# Side-chain swaps in a nanobody against an anti-sigma factor antagonist

A serine at the start of a helix, hydrogen-bonded to the backbone of the starting nanobody's CDR3 loop, marked this site on the anti-sigma factor antagonist from Leptolyngbyaceae. All structures and binding changes described here were predicted computationally, and none was observed in an experiment.

Target sequence: MTTMQTFYPKRILSSSTTGDLLDGITRSLEAGIANILVDFQHVMFMDSTGLSALVVALKRVRAVNGRLALCHLNGQAYMVLEHSGLDKVFEIYEAPEGFDRALANSPGEPLAK

Starting nanobody: QVQLQESGGGVVGPGGSLRLACAFSGRTSDILAVAWFRQTPGEERDFVAAIITGIDITSYGDFVEGRFTITRDNAKNTVNLQMNFLKPEDTADYYCAALDLNSPGLGYDYWGQGTQVTVSS

In silico complex, binder last:
Amino acid sequence: MTTMQTFYPKRILSSSTTGDLLDGITRSLEAGIANILVDFQHVMFMDSTGLSALVVALKRVRAVNGRLALCHLNGQAYMVLEHSGLDKVFEIYEAPEGFDRALANSPGEPLAK
Amino acid sequence: QVQLQESGGGVVGPGGSLRLACAFSGRTSDILAVAWFRQTPGEERDFVAAIITGIDITSYGDFVEGRFTITRDNAKNTVNLQMNFLKPEDTADYYCAALDLNSPGLGYDYWGQGTQVTVSS
């Protein structure tokens, strides 16, 4: 019922792969789909360029009053977030169903008119 | 290309307050997040607080327990850490750090030199 777009970064989320992720998210926002899930199920490694891309994504999604969530974080990616203190900035779920339920209960804040 | 300079450290009694400032200059338009960390000799660096630029979402380390507040002053290009109800265990070197768009490492790439906070009777 609630519209969301899911993205699946490749095995390495770093400078060579972040452009595709950000472009995809931007296209979703331009199409009016502002509930964004980044599913880390394939991600084995993330560096600070990947972290920066997630922050850019968060800023872009929040600019249109959308929600960005992460799921299936592995130990390495979670450690990068935790060591930077940014694990507490993102909505993090174990699996996509967590975000689905959160959206159903609170379908996002109204967009500015 | 970003330079960070901390200030505001010093010596204070238990229960006291200090306000740290992180002034940043240079190529500041690419800064995505600014954070405070602290470190005691021989220990790993502890996360204290962070703020996401532009949208001003904040996060705090668990030990902060509502005692510290991070804020951003866009006009002065500073990020400030108001520290209240200080305890002896808050004694440490405090560092600010910045994450920018083109950070190739495994975390924050730009760090200040640190400012010492000492809480003692």

Numbering runs sequentially along each chain and follows no antibody scheme. That serine was the target's Ser48, and its helix continued through hydrophobic Leu51, Val55 and Val56 to basic Lys59 and Arg62. Each candidate carried swaps in the nanobody and was compared with the baseline, the best design up to that point.

## Ile55→Trp and Pro104→Gln

Swapping Ile55→Trp and Pro104→Gln gave a far poorer predicted binder. In CDR2, Ile55 had rested against the target's Leu58, Lys59 and Arg62, while Pro104 grazed Ser48 and Thr49. The candidate could not be placed reliably, so either the bulky indole or the loss of proline's stiffness may have been responsible.

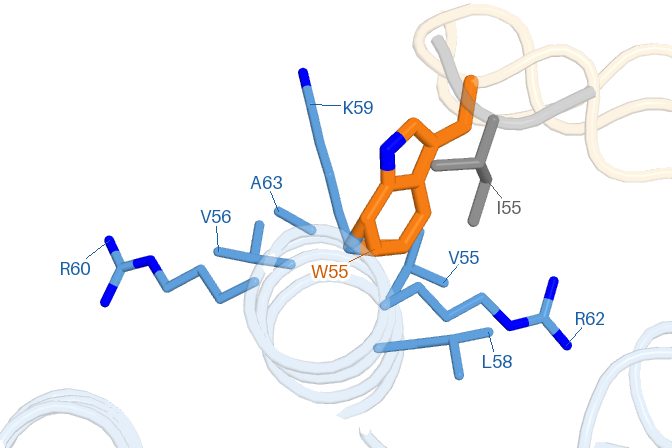
Ile55→Trp, with the old side chain gray, the new one orange, and target residues including Leu58, Lys59 and Arg62 blue. In every panel, a dashed line is a polar contact in that particular model; the discussion ignores those that don't recur across predictions.

## Leu99→Gln and Asp100→Asn

With Leu99→Gln and Asp100→Asn, the modelled interface deteriorated sharply, leaving no dependable pose. Leu99 had packed against target Leu51, and Asp100 had bonded to target Ser52 through its backbone. Asparagine retains that backbone, so the lost hydrophobic side chain was the likelier cause, though neither swap was tested alone.

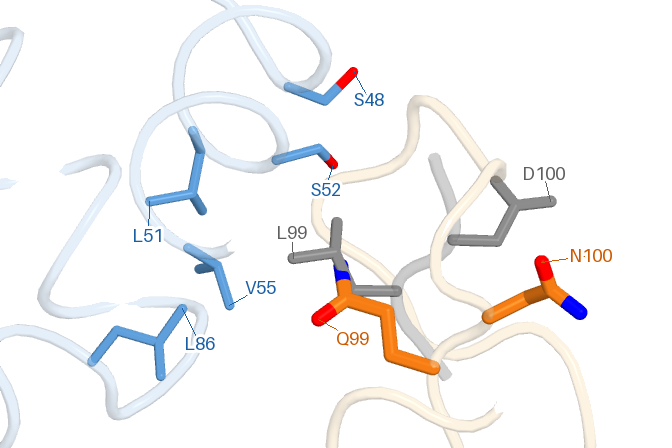
Leu99→Gln and Asp100→Asn beside target Leu51, Ser52 and Val55.

## Tyr108→Pro and Asp109→Glu

The candidate carrying Tyr108→Pro and Asp109→Glu was a much poorer predicted binder, of uncertain placement. Tyr108 had lain against target Ser84 and hydrogen-bonded to its backbone, whereas Asp109 only brushed Ser48. Proline lacks tyrosine's reach and hydroxyl, which may have contributed.

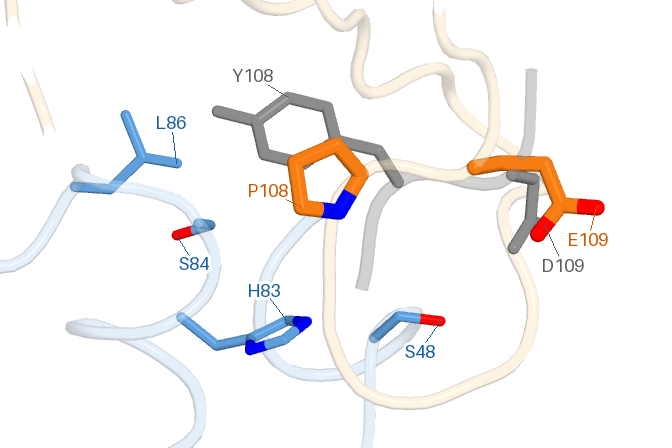
Tyr108→Pro and Asp109→Glu with target Ser48, His83, Ser84 and Leu86.

## Leu32→Trp and Ser103→Lys

Leu32→Trp with Ser103→Lys made the modelled interface deteriorate severely. Leu32 in CDR1 had sat against the target's Ser52 and Val56, and the Ser103 backbone had bonded to Ser48 and Thr49. Either larger side chain might have crowded the helix, but there was no trustworthy pose in which to check.

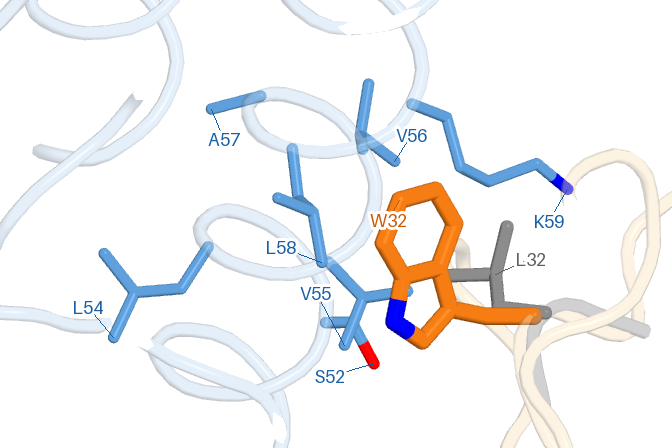
Leu32→Trp, overlaid on the baseline pose, near target Ser52, Val55 and Val56.

## Ile52→Pro

On its own, Ile52→Pro produced a far poorer predicted binder that found no convincing position. Ile52 had packed among the target's Val55, Lys59 and Val89. Proline is shorter, lacks an amide hydrogen and restricts the backbone, so it probably disturbed that packing or the shape of CDR2.

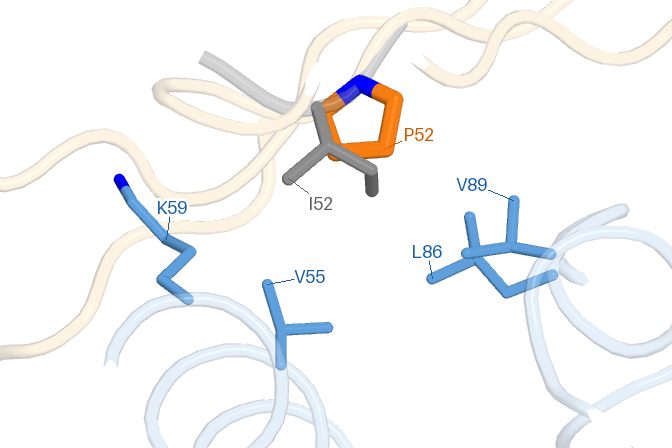
Ile52→Pro, overlaid on the baseline pose, with target Val55, Lys59, Leu86 and Val89.

## Ile57→Gln

After Ile57→Gln, the modelled interface improved, and this candidate became the baseline. Isoleucine had simply leaned on target Arg62. Glutamine hydrogen-bonded to Arg62 and to the backbone of target Val89, and also packed against that valine. Its amide can both accept and donate hydrogen bonds, which apparently suited this polar spot. In CDR3, the backbones of Leu106 and Gly107 gained bonds to target Ser48, while Ser103 lost its own.

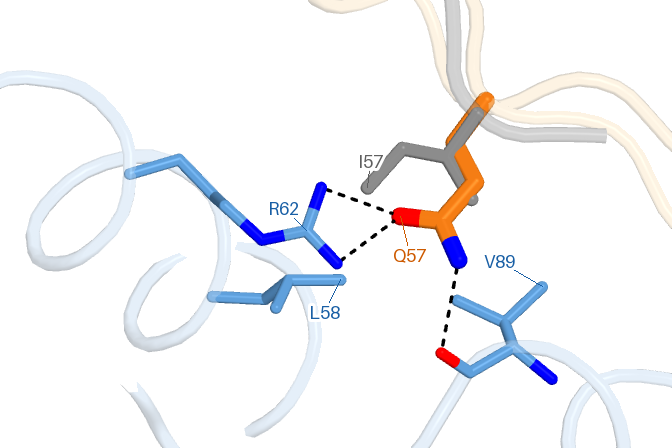
Ile57→Gln among target Leu58, Arg62 and Val89.

## Ile52→Met and Leu99→Thr

Combining Ile52→Met and Leu99→Thr yielded a much poorer predicted binder with no settled pose. Both positions had supplied hydrophobic packing, Ile52 against the target's Val55, Lys59 and Val89, and Leu99 against its Leu51. Flexible methionine or short, polar threonine could have spoiled the fit.

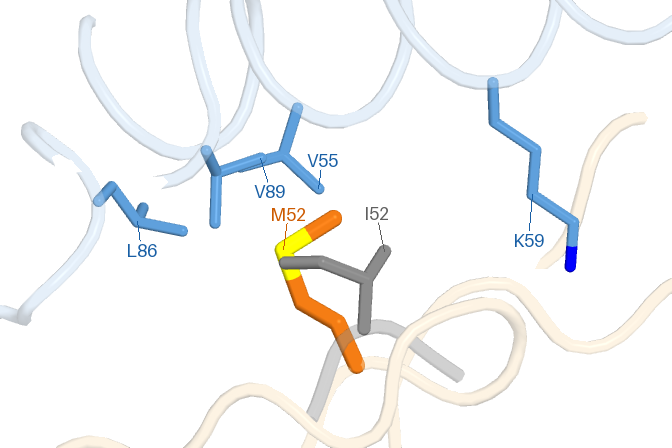
Ile52→Met facing target Val55, Lys59, Leu86 and Val89.

## Thr53→Ile and Gln57→Arg

Under Thr53→Ile and Gln57→Arg, the modelled interface deteriorated greatly, and no reliable complex emerged. Thr53 had hydrogen-bonded to target Lys59, and Gln57 to target Arg62 and Val89. Isoleucine removed a hydroxyl, and arginine would have brought positive charge toward a basic patch. Either was a plausible cause.

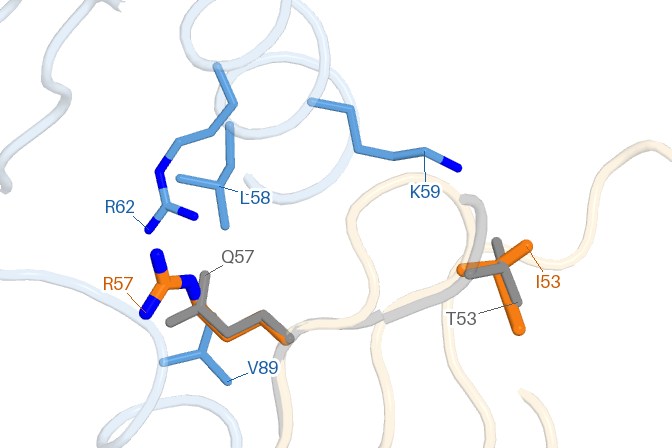
Thr53→Ile and Gln57→Arg, overlaid on the baseline pose, near target Lys59, Arg62 and Val89.

## Leu101→Pro

Leu101→Pro left predicted binding about the same and was not kept. Leucine had only skimmed the target's Ser52 and Val56, and proline touched Thr49 and Ser52 just as lightly, so little packing seemed to be at stake. A bond from the binder's Ser103 backbone to target Thr49 disappeared without evident cost.

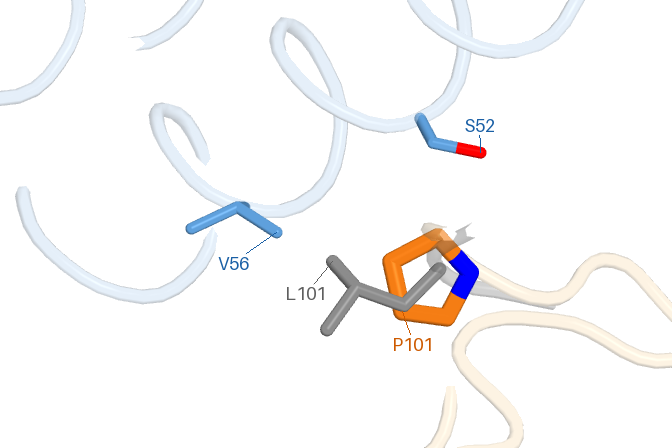
Leu101→Pro beside target Ser52 and Val56.

## Leu101→Gln and Tyr108→Asn

Together, Leu101→Gln and Tyr108→Asn made a far poorer predicted binder, whose pose was unresolved. Since Leu101 had hardly engaged the target, suspicion fell more on position 108, where asparagine was probably too short to reproduce tyrosine's contacts with target Ser84. The pairing left this unproven.

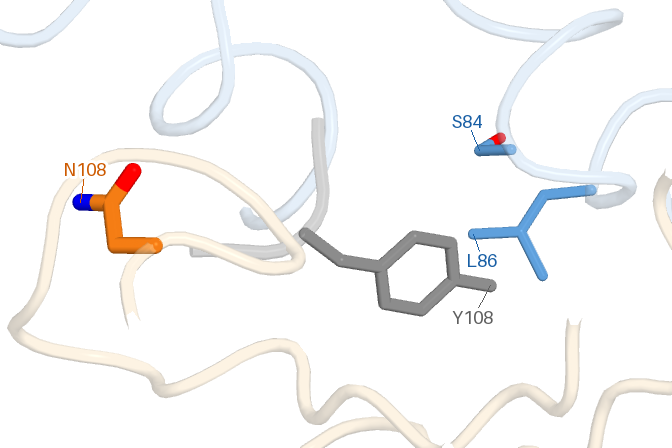
Tyr108→Asn, overlaid on the baseline pose, with target Ser84 and Leu86.

## Ala33→Val and Asn102→His

Ala33→Val and Asn102→His gave a better predicted binder, and both entered the baseline. Ala33 had made no lasting target contact, but valine reached the target's Val55 and Leu86, plausibly filling a small hydrophobic gap. Position 102 had no steady contact before or after. The structure thus pointed to valine, although no candidate isolated it.

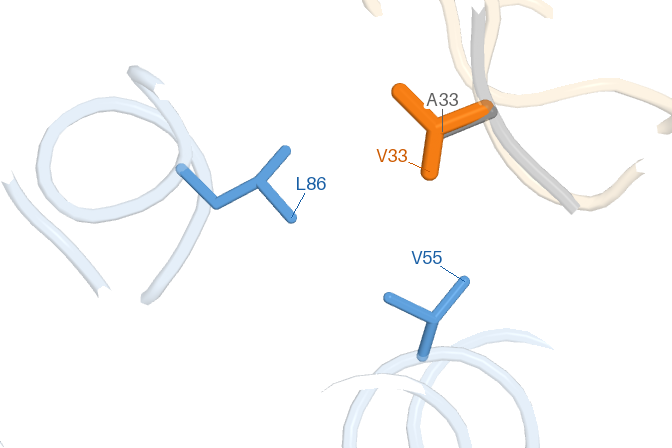
Ala33→Val next to target Val55 and Leu86.

## Leu99→Ile and Leu101→Tyr

With Leu99→Ile and Leu101→Tyr, the modelled interface deteriorated badly. Ile99 scarcely reached target Leu51, where leucine had packed, although Tyr101 gained packing on target Val56. The binder's Leu106 and Gly107 lost their backbone bonds to target Ser48, and its Ser103 traded a bond with Thr49 for one with Ser48. Isoleucine's earlier branching or tyrosine's bulk may have shifted the loop.

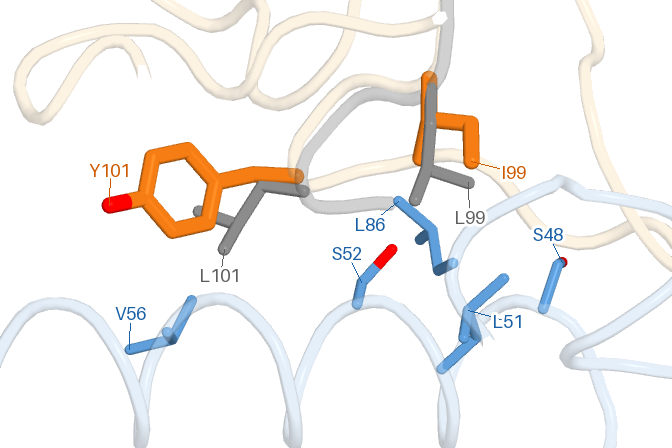
Leu99→Ile and Leu101→Tyr with target Ser48, Leu51, Ser52 and Val56.

## Ser103→Asp and Leu106→His

The pair Ser103→Asp and Leu106→His resulted in a poorer predicted binder. The backbone at 103 bonded to target Ser48 in place of Thr49. Leu106 had covered the target's Phe45 and Asp47 and bonded to Ser48, but histidine merely grazed Ser48. Either swap could have loosened this stretch of CDR3.

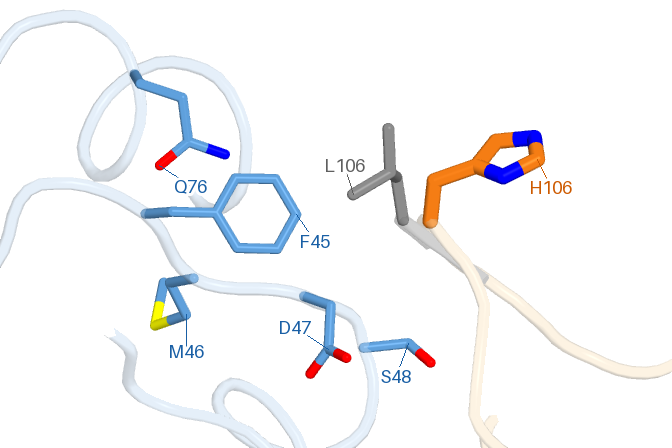
Leu106→His near target Phe45, Asp47, Ser48 and Gln76.

## Thr53→Pro

Thr53→Pro made no appreciable difference to predicted binding, so the baseline stood. Proline preserved the backbone hydrogen bond to target Lys59 but gave up the side-chain one, and neighbouring Ile52 lost its packing on target Val89. Threonine's hydroxyl therefore seemed dispensable here.

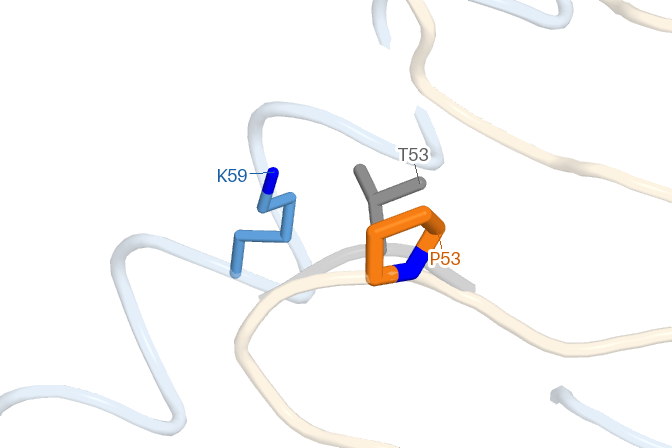
Thr53→Pro beside target Lys59.

## Ser103→Ala and Tyr108→Leu

Ser103→Ala plus Tyr108→Leu led to a much poorer predicted binder. Ala103 lost the backbone bonds to target Thr49, and Leu108 still packed against target Ser84 but had no hydroxyl to bond with it. Other contacts moved too: the binder's Phe47 slid from Ser84 to Lys88, and its Ser59 lost the bond to Gly85. This suggested a broader shift, attributable to neither swap alone.

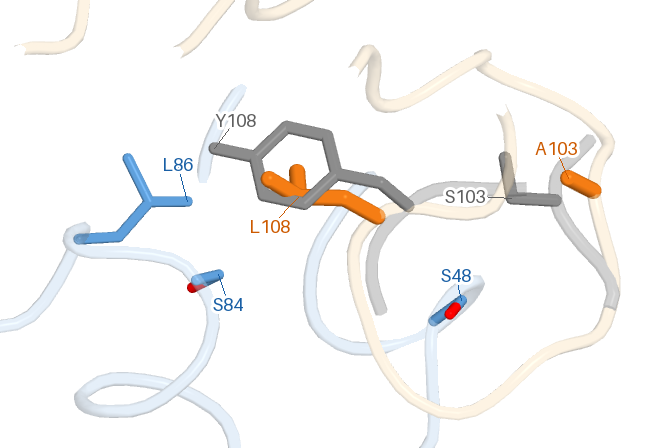
Ser103→Ala and Tyr108→Leu with target Ser48, Ser84 and Leu86.

## Leu101→Pro and Asp109→Gly

When Leu101→Pro came with Asp109→Gly, the modelled interface improved, and both swaps were carried forward. Pro101 touched the target only lightly, and neither residue at 109 held a steady contact. The binder's Pro104 gained a backbone bond to target Ser48, while Ser103 lost one to Thr49. Proline alone had been neutral on an earlier baseline, hinting at a role for glycine or the combination, but the contacts did not clearly explain the gain.

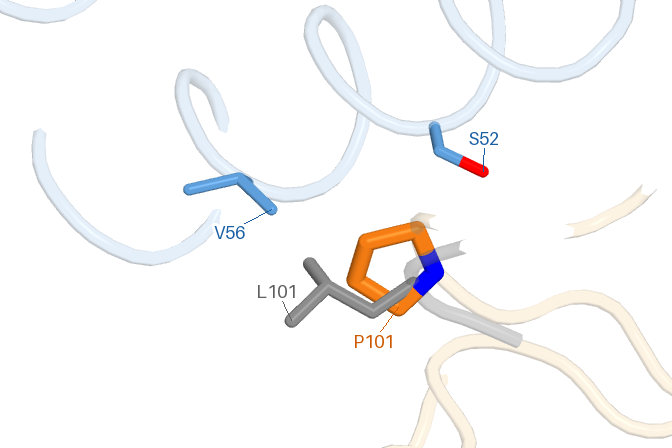
Leu101→Pro near target Ser52 and Val56.

## Leu106→His

By itself, Leu106→His left the modelled interface about as good as before and was not adopted. Histidine kept the packing on the target's Phe45 and Asp47 and the backbone bond to Ser48. That cast suspicion on Ser103→Asp in the earlier pair, perhaps through repulsion from target Asp47, although the baseline had since changed.

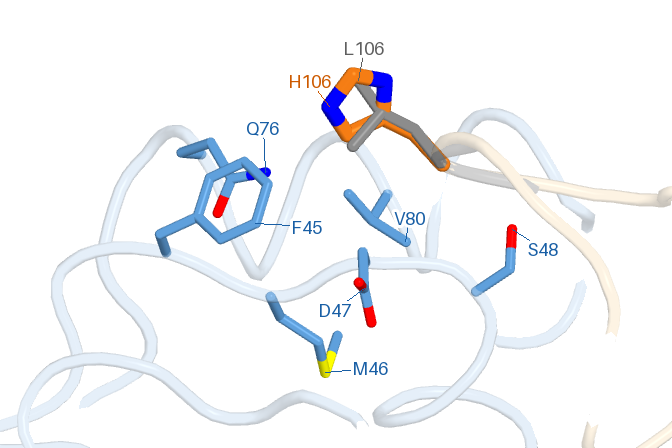
Leu106→His with target Phe45, Asp47, Ser48 and Val80.

## What the target wanted from a binder

The best design combined Ala33→Val, Ile57→Gln, Leu101→Pro, Asn102→His and Asp109→Gly, and was a far better predicted binder than the start, with a confidently modelled interface.

Final nanobody: QVQLQESGGGVVGPGGSLRLACAFSGRTSDILVVAWFRQTPGEERDFVAAIITGIDQTSYGDFVEGRFTITRDNAKNTVNLQMNFLKPEDTADYYCAALDPHSPGLGYGYWGQGTQVTVSS

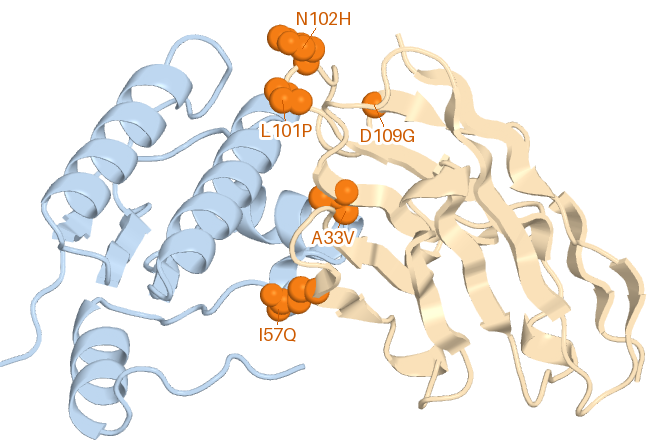
The final complex, with the target pale blue, the binder pale orange, and side chains that differ from the start as orange spheres.

The predictions favored medium-sized aliphatic side chains along the target's helix from Leu51 to Lys59, supplied by the binder's Leu32, Val33, Ile52, Ile55 and Leu99. At polar spots they favored hydrogen-bonding partners: a neutral amide at binder position 57 for target Arg62 and the Val89 backbone, and tyrosine at 108 for target Ser84. The framework contributed as well, with Phe47 against the target's Ser84 and Gly85, Ser59 bonded to Gly85, and Asp62 in a salt bridge with Lys88, though none was varied.

Target Ser48 was held by the binder's backbone from Pro104 to Gly107, so the shape of CDR3 appeared to matter alongside its side chains. Histidine at 106 and proline at 53 were tolerated, each preserving its backbone bond.

The clearest thing to avoid was proline at binder position 52. The predictions also disfavored candidates with tryptophan at 32 or 55, arginine at 57, or any tested replacement of Leu99, Ser103 or Tyr108, although those warnings all came from paired swaps.